The target was a peroxiredoxin from Bacillota, or possibly one domain of it. Its binding site was largely helical, with aliphatic side chains lying among charged ones, many of them basic.

Target sequence: MKATVTWQGGRAFEGETESGHRVLLDASLKAGGGNRGPSPMETVLVALGGCTGIDVVAILEKMRVQVDDLQVILEAGRAEDPPQVFTGVNMVYQLWGVDLPEDKVKRAIELTQEKYCSVLHMINKTAKVDFRYEINPTKP

Starting design, an 86-residue minibinder: GRLRRELRAKAERVREIRERAYAMGANGELSERVAEAVEDEMAEAFFEFAEAVLKAPWDEEVKRLFRDVWNADDEFDDFIARVRAQ

The predicted pose of the binder on its target:
Amino acid sequence: MKATVTWQGGRAFEGETESGHRVLLDASLKAGGGNRGPSPMETVLVALGGCTGIDVVAILEKMRVQVDDLQVILEAGRAEDPPQVFTGVNMVYQLWGVDLPEDKVKRAIELTQEKYCSVLHMINKTAKVDFRYEINPTKP
Amino acid sequence: GRLRRELRAKAERVREIRERAYAMGANGELSERVAEAVEDEMAEAFFEFAEAVLKAPWDEEVKRLFRDVWNADDEFDDFIARVRAQ
């Protein structure tokens, strides 16, 4: 797996993956950047949500559970001092669908969290990851 | 131990269902209704396999078994999709 990350001036960087996709990263205005894209730490948080979401969807497909929509909400805390790594991440899986079997939904999330998700298992070496799920929650 | 033996039994059950489906497909016996029934049986077997994985120690044997079941189930899904497209 390879990626090239190229400086774009200021604090902005463009990543290009071997698969041919591009991601723009920047720093916030407070950190002296242009806020032209998510920060590196925000990108890690999005990658965690994406990795676990992909895994949950794949496992639920194997269990033949039909899901109409899925959202992962993430909130993270960081250490006070450099290198300011994530110290805790709270995750909420929100699933929508008709007659979703809670036992299968719970097991899919547990398998992802405890065994399967690669990004989660990189992060949980230095951060406490907690999760819960909601079935058919009211959308704002 | 007991948890590992149970896990291997669940993996074997998943394999048995898959092999039966392949044999039925080769004999022209995999109608839409039969395919749906086999998929439902497979889904329940995979759920039980997942439960067994959660109870077992996450050692190298269990990791390989999980990967093998996962990859074979992906191949099964592709097979069923092709049969239904006919």
């Amino acid at each position: 797996m390879k990626a090239t990350v190229t400086w774009q001036g200021g604090r902005a960087f463009e990543g290009e993956t071997e698969s041919g996709h591009r991601v723009l990263l920047d720093a916030s205005l407070k950190a002296g950047g242009g806020n032209r894209g998510p920060s590196p730490m925000e990108t890690v948080l999005v990658a965690l949500g994406g990795c676990t979401g992909i895994d949950v969807v794949a496992i639920l497909e194997k269990m033949r559970v039909q899901v109409d929509d899925l959202q992962v909400i993430l909130e993270a805390g960081r250490a006070e001092d450099p290198p300011q790594v994530f110290t805790g991440v709270n995750m909420v899986y929100q699933l929508w669908g008709v007659d979703l079997p809670e036992d299968k939904v719970k097991r899919a999330i547990e398998l992802t969290q405890e065994k399967y998700c690669s990004v989660l298992h990189m992060i949980n070496k230095t951060a406490k990851v907690d999760f819960r799920y909601e079935i058919n929650p009211t959308k704002p | 131990g007991r948890l590992r033996r149970e896990l291997r039994a669940k993996a074997e059950r998943v394999r048995e269902i898959r092999e039966r489906a392949y044999a039925m497909g080769a004999n022209g016996e995999l109608s839409e209704r039969v395919a749906e029934a086999v998929e439902d049986e497979m889904a329940e077997a995979f759920f039980e396999f997942a439960e067994a994985v959660l109870k077992a120690p996450w050692d190298e044997e269990v990791k390989r078994l999980f990967r093998d079941v996962w990859n074979a189930d992906d191949e099964f899904d592709d097979f069923i999709a092709r049969v239904r497209a006919q």

One stretch of the target contributed Ala58, Ile59, Lys62, Met63 and the loop residue Arg64 to the site, and another ran from Asp103 to Tyr116. The binder faced them with helices 2 and 3 and the connecting loop. All structures and effects on binding described here were computed, not measured in a laboratory. Each candidate was made from the best design so far, termed the parent, and compared with it.

## Candidate 1

F66V and W70I shrank two aromatic residues on helix 3. Phe66 had touched target Leu111 and Tyr116, while Trp70 had lain against target Ala58, Ile59, Lys62 and Tyr116, hydrogen bonding with the last two. The prediction was greatly reduced binding. No reliable complex emerged, suggesting that one or both rings helped anchor the binder.

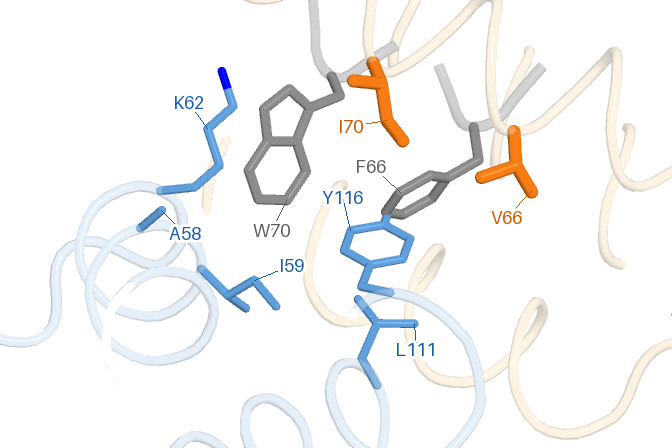
F66V and W70I beside target Ile59, Lys62, Leu111 and Tyr116, with old side chains gray, new ones orange and target residues blue. Each close-up shows one of several predicted models, with close polar atoms joined by dashes; the discussion ignores those that don't recur across predictions.

## Candidate 2

W58Y altered the binder's loop tryptophan, which rested on target Lys115, and W70L replaced the ring spanning target Ala58, Ile59, Lys62 and Tyr116. With both in place, the design was expected to bind worse. Tyr58 still met Lys115, but Leu70 reached only Lys62 and Tyr116, without hydrogen bonds. Leucine was probably too small, although its effect was not isolated.

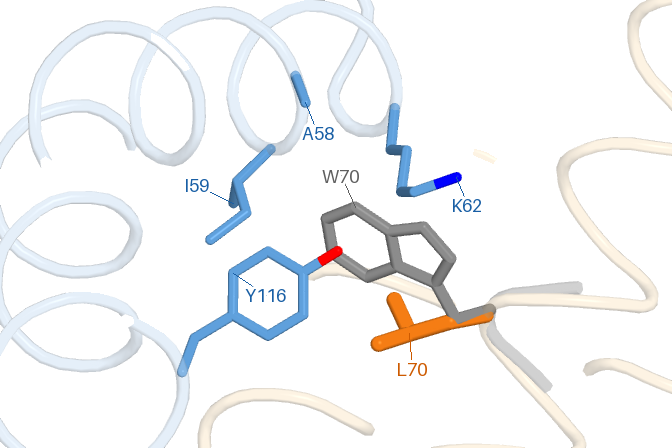
W70L with target Ala58, Ile59, Lys62 and Tyr116.

## Candidate 3

F46Q put an amide in place of a helix 2 ring that lay against target Lys62. In terms of predicted binding, the variant was impaired. Gln46 retained that contact, but binder Ala43 left target Met63, and the salt bridges to target Arg64 were rearranged. Phenylalanine presumably covered the hydrocarbon stem of the lysine better.

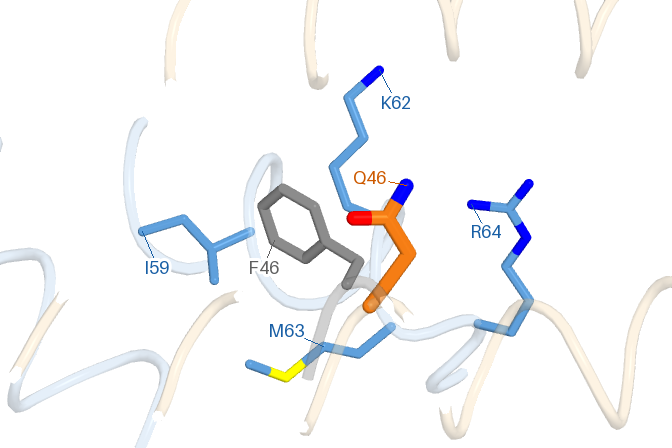
F46Q with target Ile59, Lys62, Met63 and Arg64.

## Candidate 4

E39P, E51D and D74Y changed acids paired with target Arg64, Arg107 and Lys62, respectively, while F47Y modified a ring contacting target Met63, Asp103, Lys104 and Arg107. The set was computed to destabilize binding. Asp51 kept its salt bridge, whereas Pro39 and Tyr74 could form none, and Tyr47 no longer reached Asp103. Lost charge pairs or a proline within helix 2 may have been responsible.

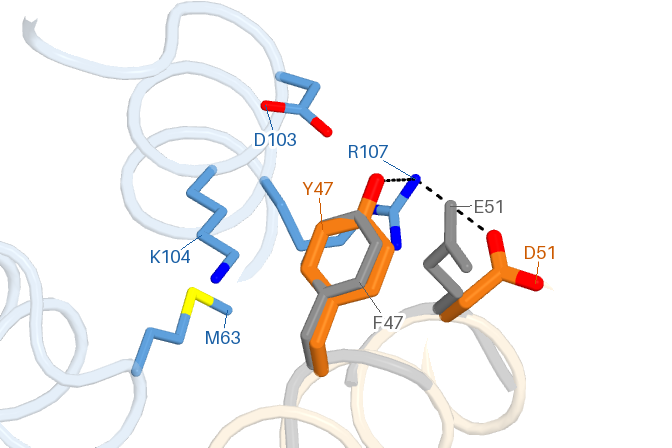
F47Y and E51D with target Met63, Asp103, Lys104 and Arg107.

## Candidate 5

D40P removed an acid paired with target Arg64, D73N and D74E altered those paired with target Lys62, and L54F enlarged a residue touching target Glu110, Leu111 and Glu114. These appeared to have little effect on modelled binding, and the parent was retained. Pro40 made no lasting contact, and Phe54 exchanged Leu111 for target Arg107. Asn73 still touched Lys62, which now paired with binder Glu74 and Asp77. New backbone hydrogen bonds to target Lys115 may have offset the losses.

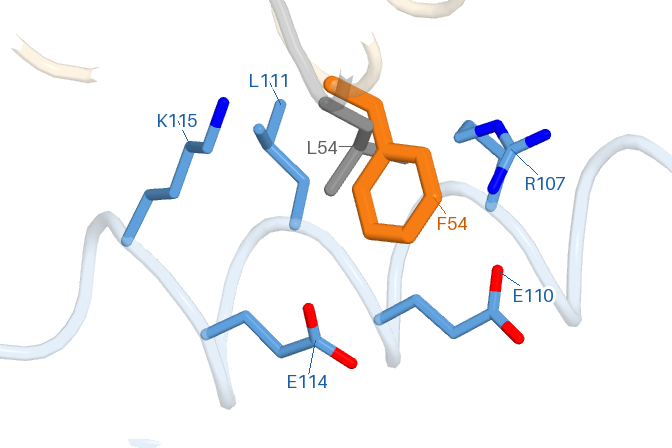
L54F with target Arg107, Glu110, Leu111, Glu114 and Lys115.

## Candidate 6

D40N neutralized a helix 2 partner of target Arg64, and V53L lengthened a side chain resting on target Leu111. The prediction was reduced binding. Asn40 made a hydrogen bond in place of the salt bridge, and Leu53 stayed on Leu111 while binder Phe66 lost it. Either weaker electrostatic attraction or crowding could account for this.

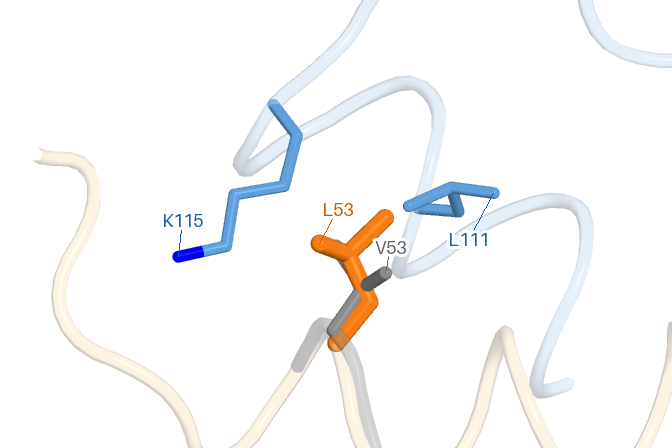
V53L with target Leu111 and Lys115.

## Candidate 7

F46R and F47T replaced adjacent rings on helix 2, the first against target Lys62 and the second among target Met63, Asp103, Lys104 and Arg107. With this pair in place, the design was expected to bind far worse. It could not be placed reliably on the target, plausibly because nonpolar surface had been removed and positive charge added opposite a basic patch.

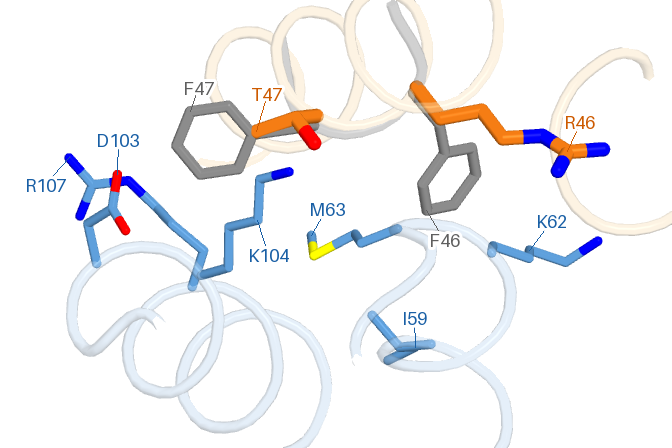
F46R and F47T with target Lys62, Met63, Lys104 and Arg107.

## Candidate 8

E51W replaced the helix 2 glutamate that lay along target Arg107 and formed a salt bridge with it. Predicted binding was impaired. Trp51 still contacted the arginine but could not complement its charge, and contacts gained elsewhere apparently did not compensate.

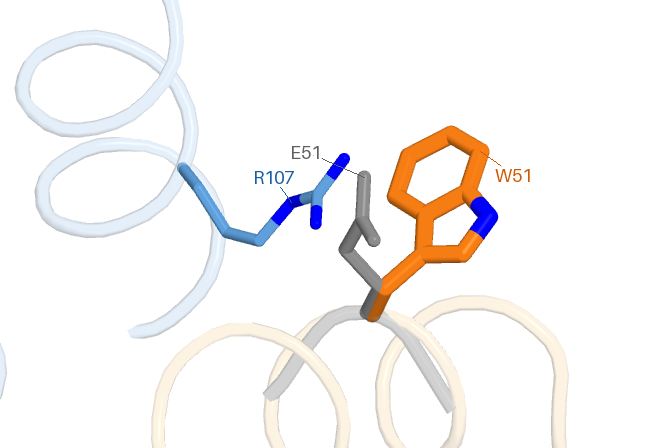
E51W with target Arg107.

## Candidate 9

F47Y added a hydroxyl to the ring among target Met63, Asp103, Lys104 and Arg107, and A50V enlarged a helix 2 residue that only grazed target Met63 and Leu111. The computed effect on binding was strongly stabilizing, and this candidate became the parent. Val50 now sat against both hydrophobic residues, Tyr47 lost Asp103, and binder Ala56 gained a backbone hydrogen bond to target Lys115. Valine may have filled a nonpolar gap, although neither substitution was tested alone.

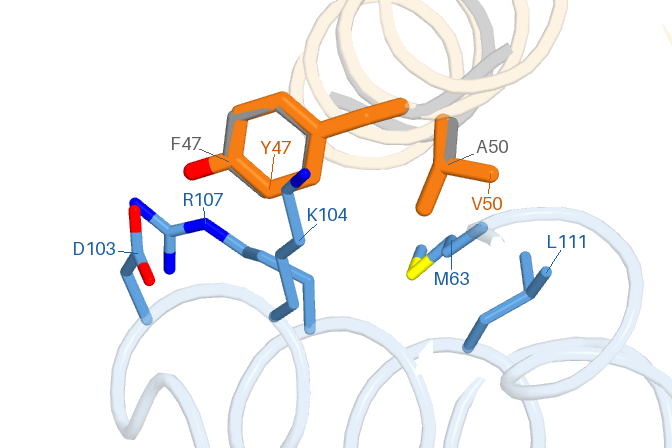
F47Y and A50V with target Met63, Lys104, Arg107 and Leu111.

## Candidate 10

F46V shortened a residue that, in the new parent, covered target Lys62 and Met63. It appeared to impair modelled binding severely. Val46 reached only Lys62, and binder Trp70 shifted from target Ala58 and Ile59 toward Leu111. The phenylalanine thus seemed both to cover the target and to help position the tryptophan.

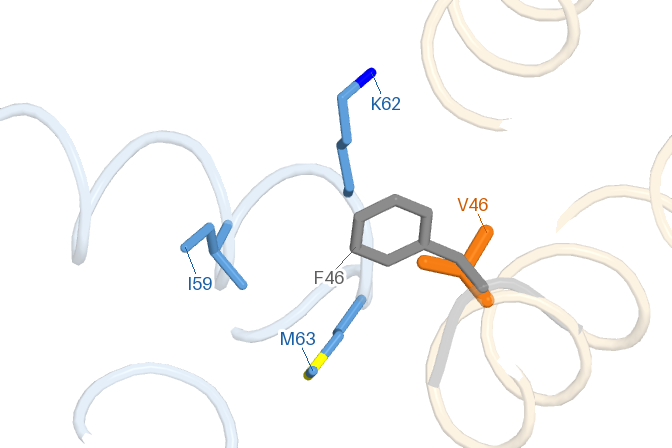
F46V with target Ile59, Lys62 and Met63.

## Candidate 11

A43G trimmed a residue touching target Met63 and Arg64, and Y47A one touching target Met63, Lys104 and Arg107. They came with W58F, over target Lys115, and A81R, at a position without stable contacts. The prediction was essentially unchanged binding, so the parent stood. Gly43 only brushed the target and Arg81 stayed free, while Ala47 kept Met63 and Lys104 and Phe58 kept Lys115. A ring at position 47 was seemingly dispensable here, perhaps because binder Met42 and Asp73 newly engaged Arg64.

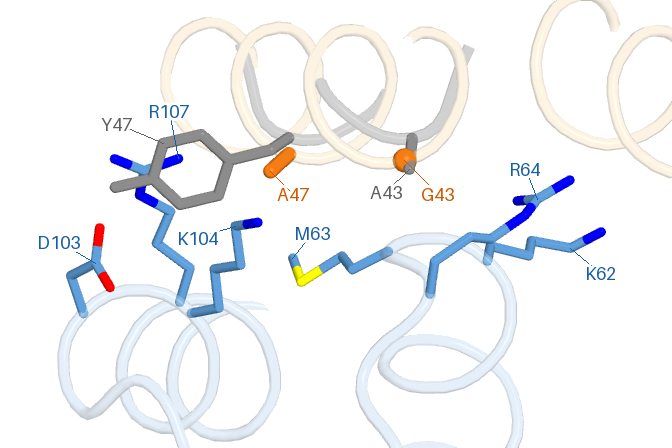
A43G and Y47A with target Met63, Arg64, Lys104 and Arg107.

## Candidate 12

E39D and E44Y changed the acids paired with target Arg64 and Lys104. Y47Q replaced the ring on target Met63, Lys104 and Arg107, and V53L enlarged a residue now marginal to target Leu111 and Lys115. With these in place, the design was expected to bind much worse. No dependable arrangement was obtained, so contacts could not identify the cause.

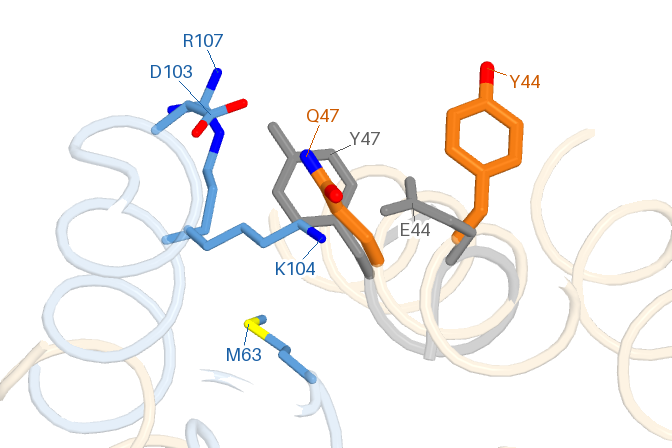
E44Y and Y47Q, overlaid on the parent's pose, with target Met63, Asp103, Lys104 and Arg107.

## Candidate 13

D73N neutralized a helix 3 aspartate that touched target Lys62 and formed a salt bridge with it. Predicted binding improved, and the substitution was carried forward. Asn73 remained against the lysine without the salt bridge, and no other contact changed, which left the gain unexplained.

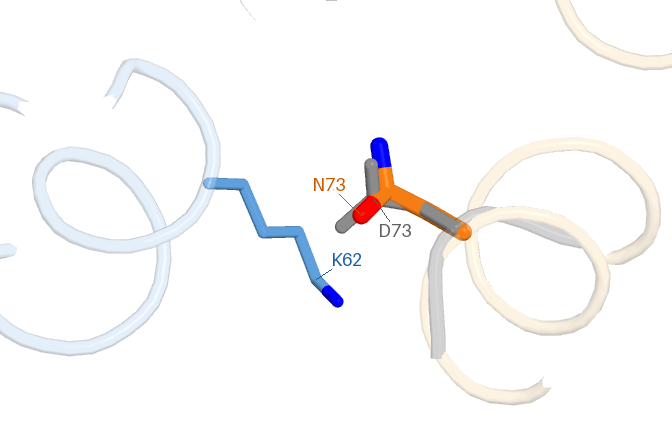
D73N with target Lys62.

## Candidate 14

E39Q neutralized a partner of target Arg64, and Y47M replaced the ring on target Met63, Lys104 and Arg107. On helix 3, W70T removed the indole spanning target Ala58, Ile59, Lys62 and Tyr116, and N73E placed an acid at a Lys62 contact. The combination was computed to be strongly destabilizing. Gln39 hydrogen bonded to Arg64, Met47 preserved its contacts and Glu73 paired with Lys62, but Thr70 scarcely reached the target. Loss of the indole was the likeliest cause, though not an isolated one.

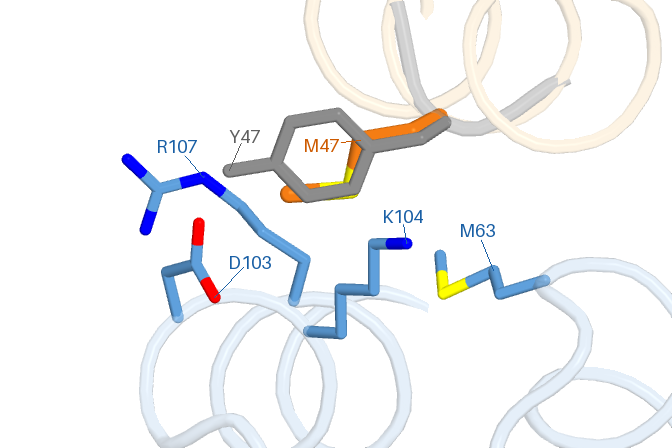
Y47M with target Met63, Asp103, Lys104 and Arg107.

## Candidate 15

A43G removed a methyl against target Met63 and Arg64, and Y47F took the hydroxyl from the ring on target Met63, Lys104 and Arg107. A56L enlarged a loop residue with a backbone hydrogen bond to target Lys115, and N73D restored the acid beside target Lys62. Together they appeared to improve modelled binding, and all passed into the parent. Phe47 regained target Asp103, Leu56 kept the backbone bond, and Asp73 paired with Lys62. Target Arg64 switched from binder Glu39 and Asp40 to Met42, Asp73 and Asp77. Gly43, itself hardly in contact, may have made room for this.

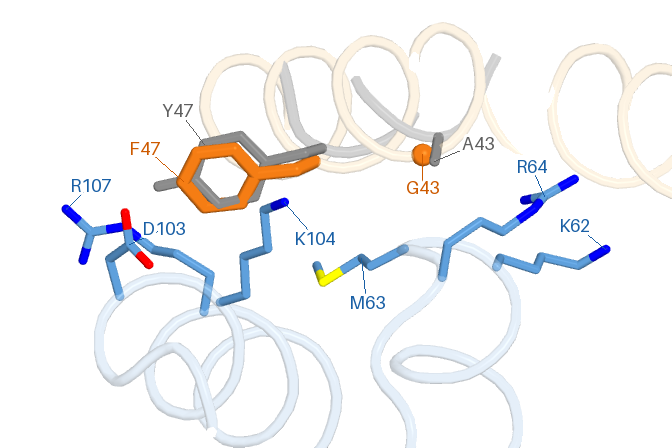
A43G and Y47F with target Met63, Arg64, Asp103, Lys104 and Arg107.

## Candidate 16

E39D shortened an acid now only skimming target Arg64, and E44D one paired with target Lys104. F46R replaced the ring over target Lys62 and Met63, and L56I altered the loop residue bonded to target Lys115. The prediction was sharply reduced binding. Both aspartates formed salt bridges and Ile56 kept the backbone bond. Arg46 hydrogen bonded to the Lys62 backbone but lost Met63 and sat close to the charges of Lys62 and Arg64, while binder Trp70 left target Ala58 and Ile59. Repulsion and poorer packing probably both contributed.

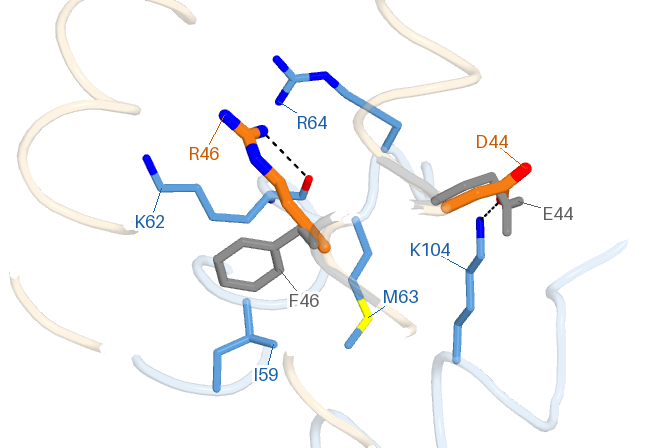
E44D and F46R with target Lys62, Met63, Arg64 and Lys104.

## Candidate 17

P57D changed a loop residue at the fringe of target Lys115, and D73E lengthened the acid bridging target Lys62 and Arg64. With both in place, the design was expected to bind about equally well, and neither was kept. Asp57 remained peripheral and Glu73 held the same salt bridges, suggesting that the flexible basic side chains accommodated either length.

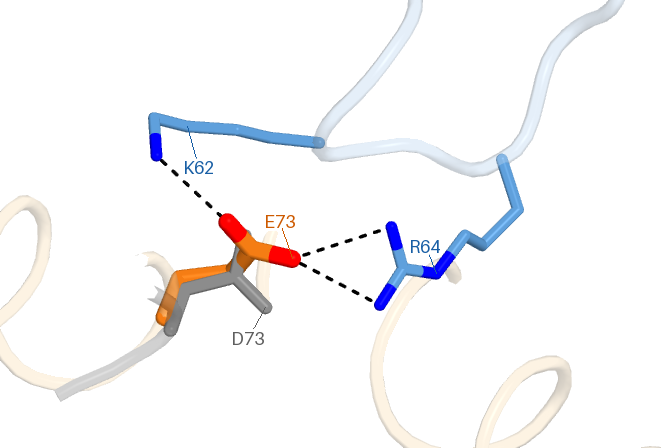
D73E with target Lys62 and Arg64.

## Candidate 18

M42Y and L54W put large rings on helix 2, where Met42 had touched target Arg64 and Leu54 had touched target Arg107, Glu110 and Leu111. Predicted binding was greatly impaired. Tyr42 stayed on Arg64, while Trp54 gained hydrogen bonds with target Glu114 and Lys115 but lost Leu111. Phe54 had also lost Leu111 in candidate 5 at no net cost, so that change alone did not explain the result.

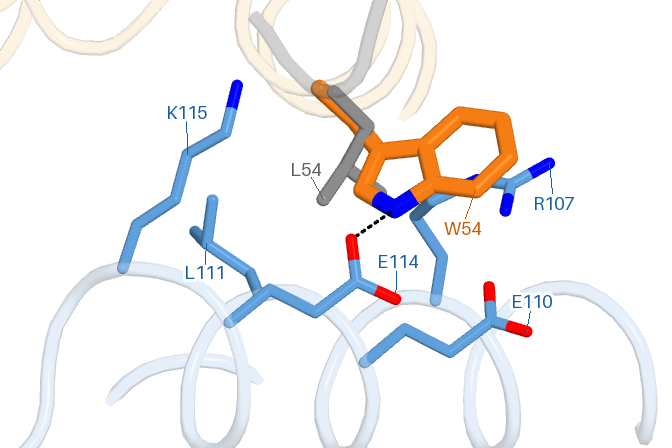
L54W with target Arg107, Glu110, Leu111, Glu114 and Lys115.

## Candidate 19

G43N added a side chain near target Lys62, Met63 and Arg64, and F47H put a more polar ring among target Met63, Asp103, Lys104 and Arg107. L56D altered the loop residue bonded to target Lys115, and D74A removed an acid paired with Lys62. The computed effect was strongly destabilizing, and no trustworthy complex resulted. Crowding at binder position 43 was one possible cause, but the contributions could not be separated.

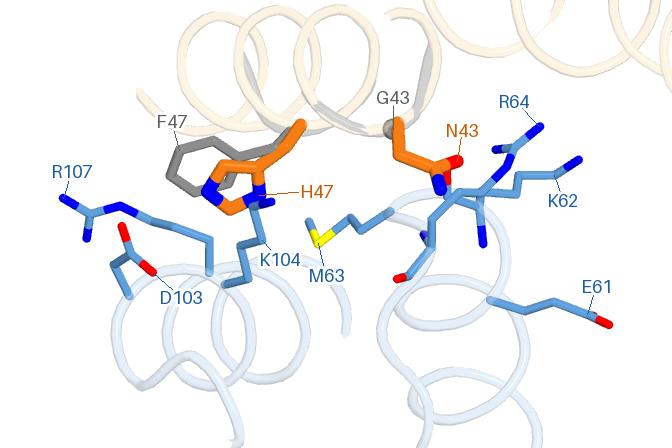
G43N and F47H, overlaid on the parent's pose, with target Lys62, Met63, Arg64, Lys104 and Arg107.

## The resulting interface

Candidate 15 was the best design overall. It differed from the start by A43G, A50V and A56L and was predicted to bind far better, with a confidently modelled interface.

Final sequence: GRLRRELRAKAERVREIRERAYAMGANGELSERVAEAVEDEMGEAFFEFVEAVLKLPWDEEVKRLFRDVWNADDEFDDFIARVRAQ

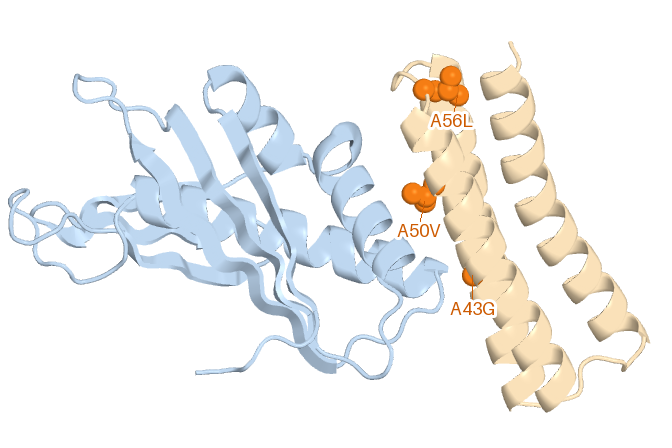
The final complex, with the target pale blue, the binder pale orange and side chains that differ from the start as orange spheres.

The predictions favored a hydrophobic center on the binder: Phe46 over target Lys62 and Met63, Val50 against target Met63 and Leu111, and Trp70 across target Ala58, Ile59, Lys62 and Tyr116. Binder Leu54 and Phe66 extended this surface around target Leu111. Position 47 held phenylalanine in the best design but accepted tyrosine or alanine in some combinations. Position 43 suited a very small residue, and the loop met target Lys115 through a backbone hydrogen bond and an aromatic residue at position 58.

Around that center, the predictions favored acids facing the target's basic residues, most clearly Glu51 opposite Arg107, with Glu44 opposite Lys104, Asp74 opposite Lys62 and Asp77 opposite Arg64. Binder position 73 did not require a charge. They disfavored smaller residues at positions 46 and 70, a polar or positive residue at 46, and combinations containing leucine at 53 or bulky rings at both 42 and 54.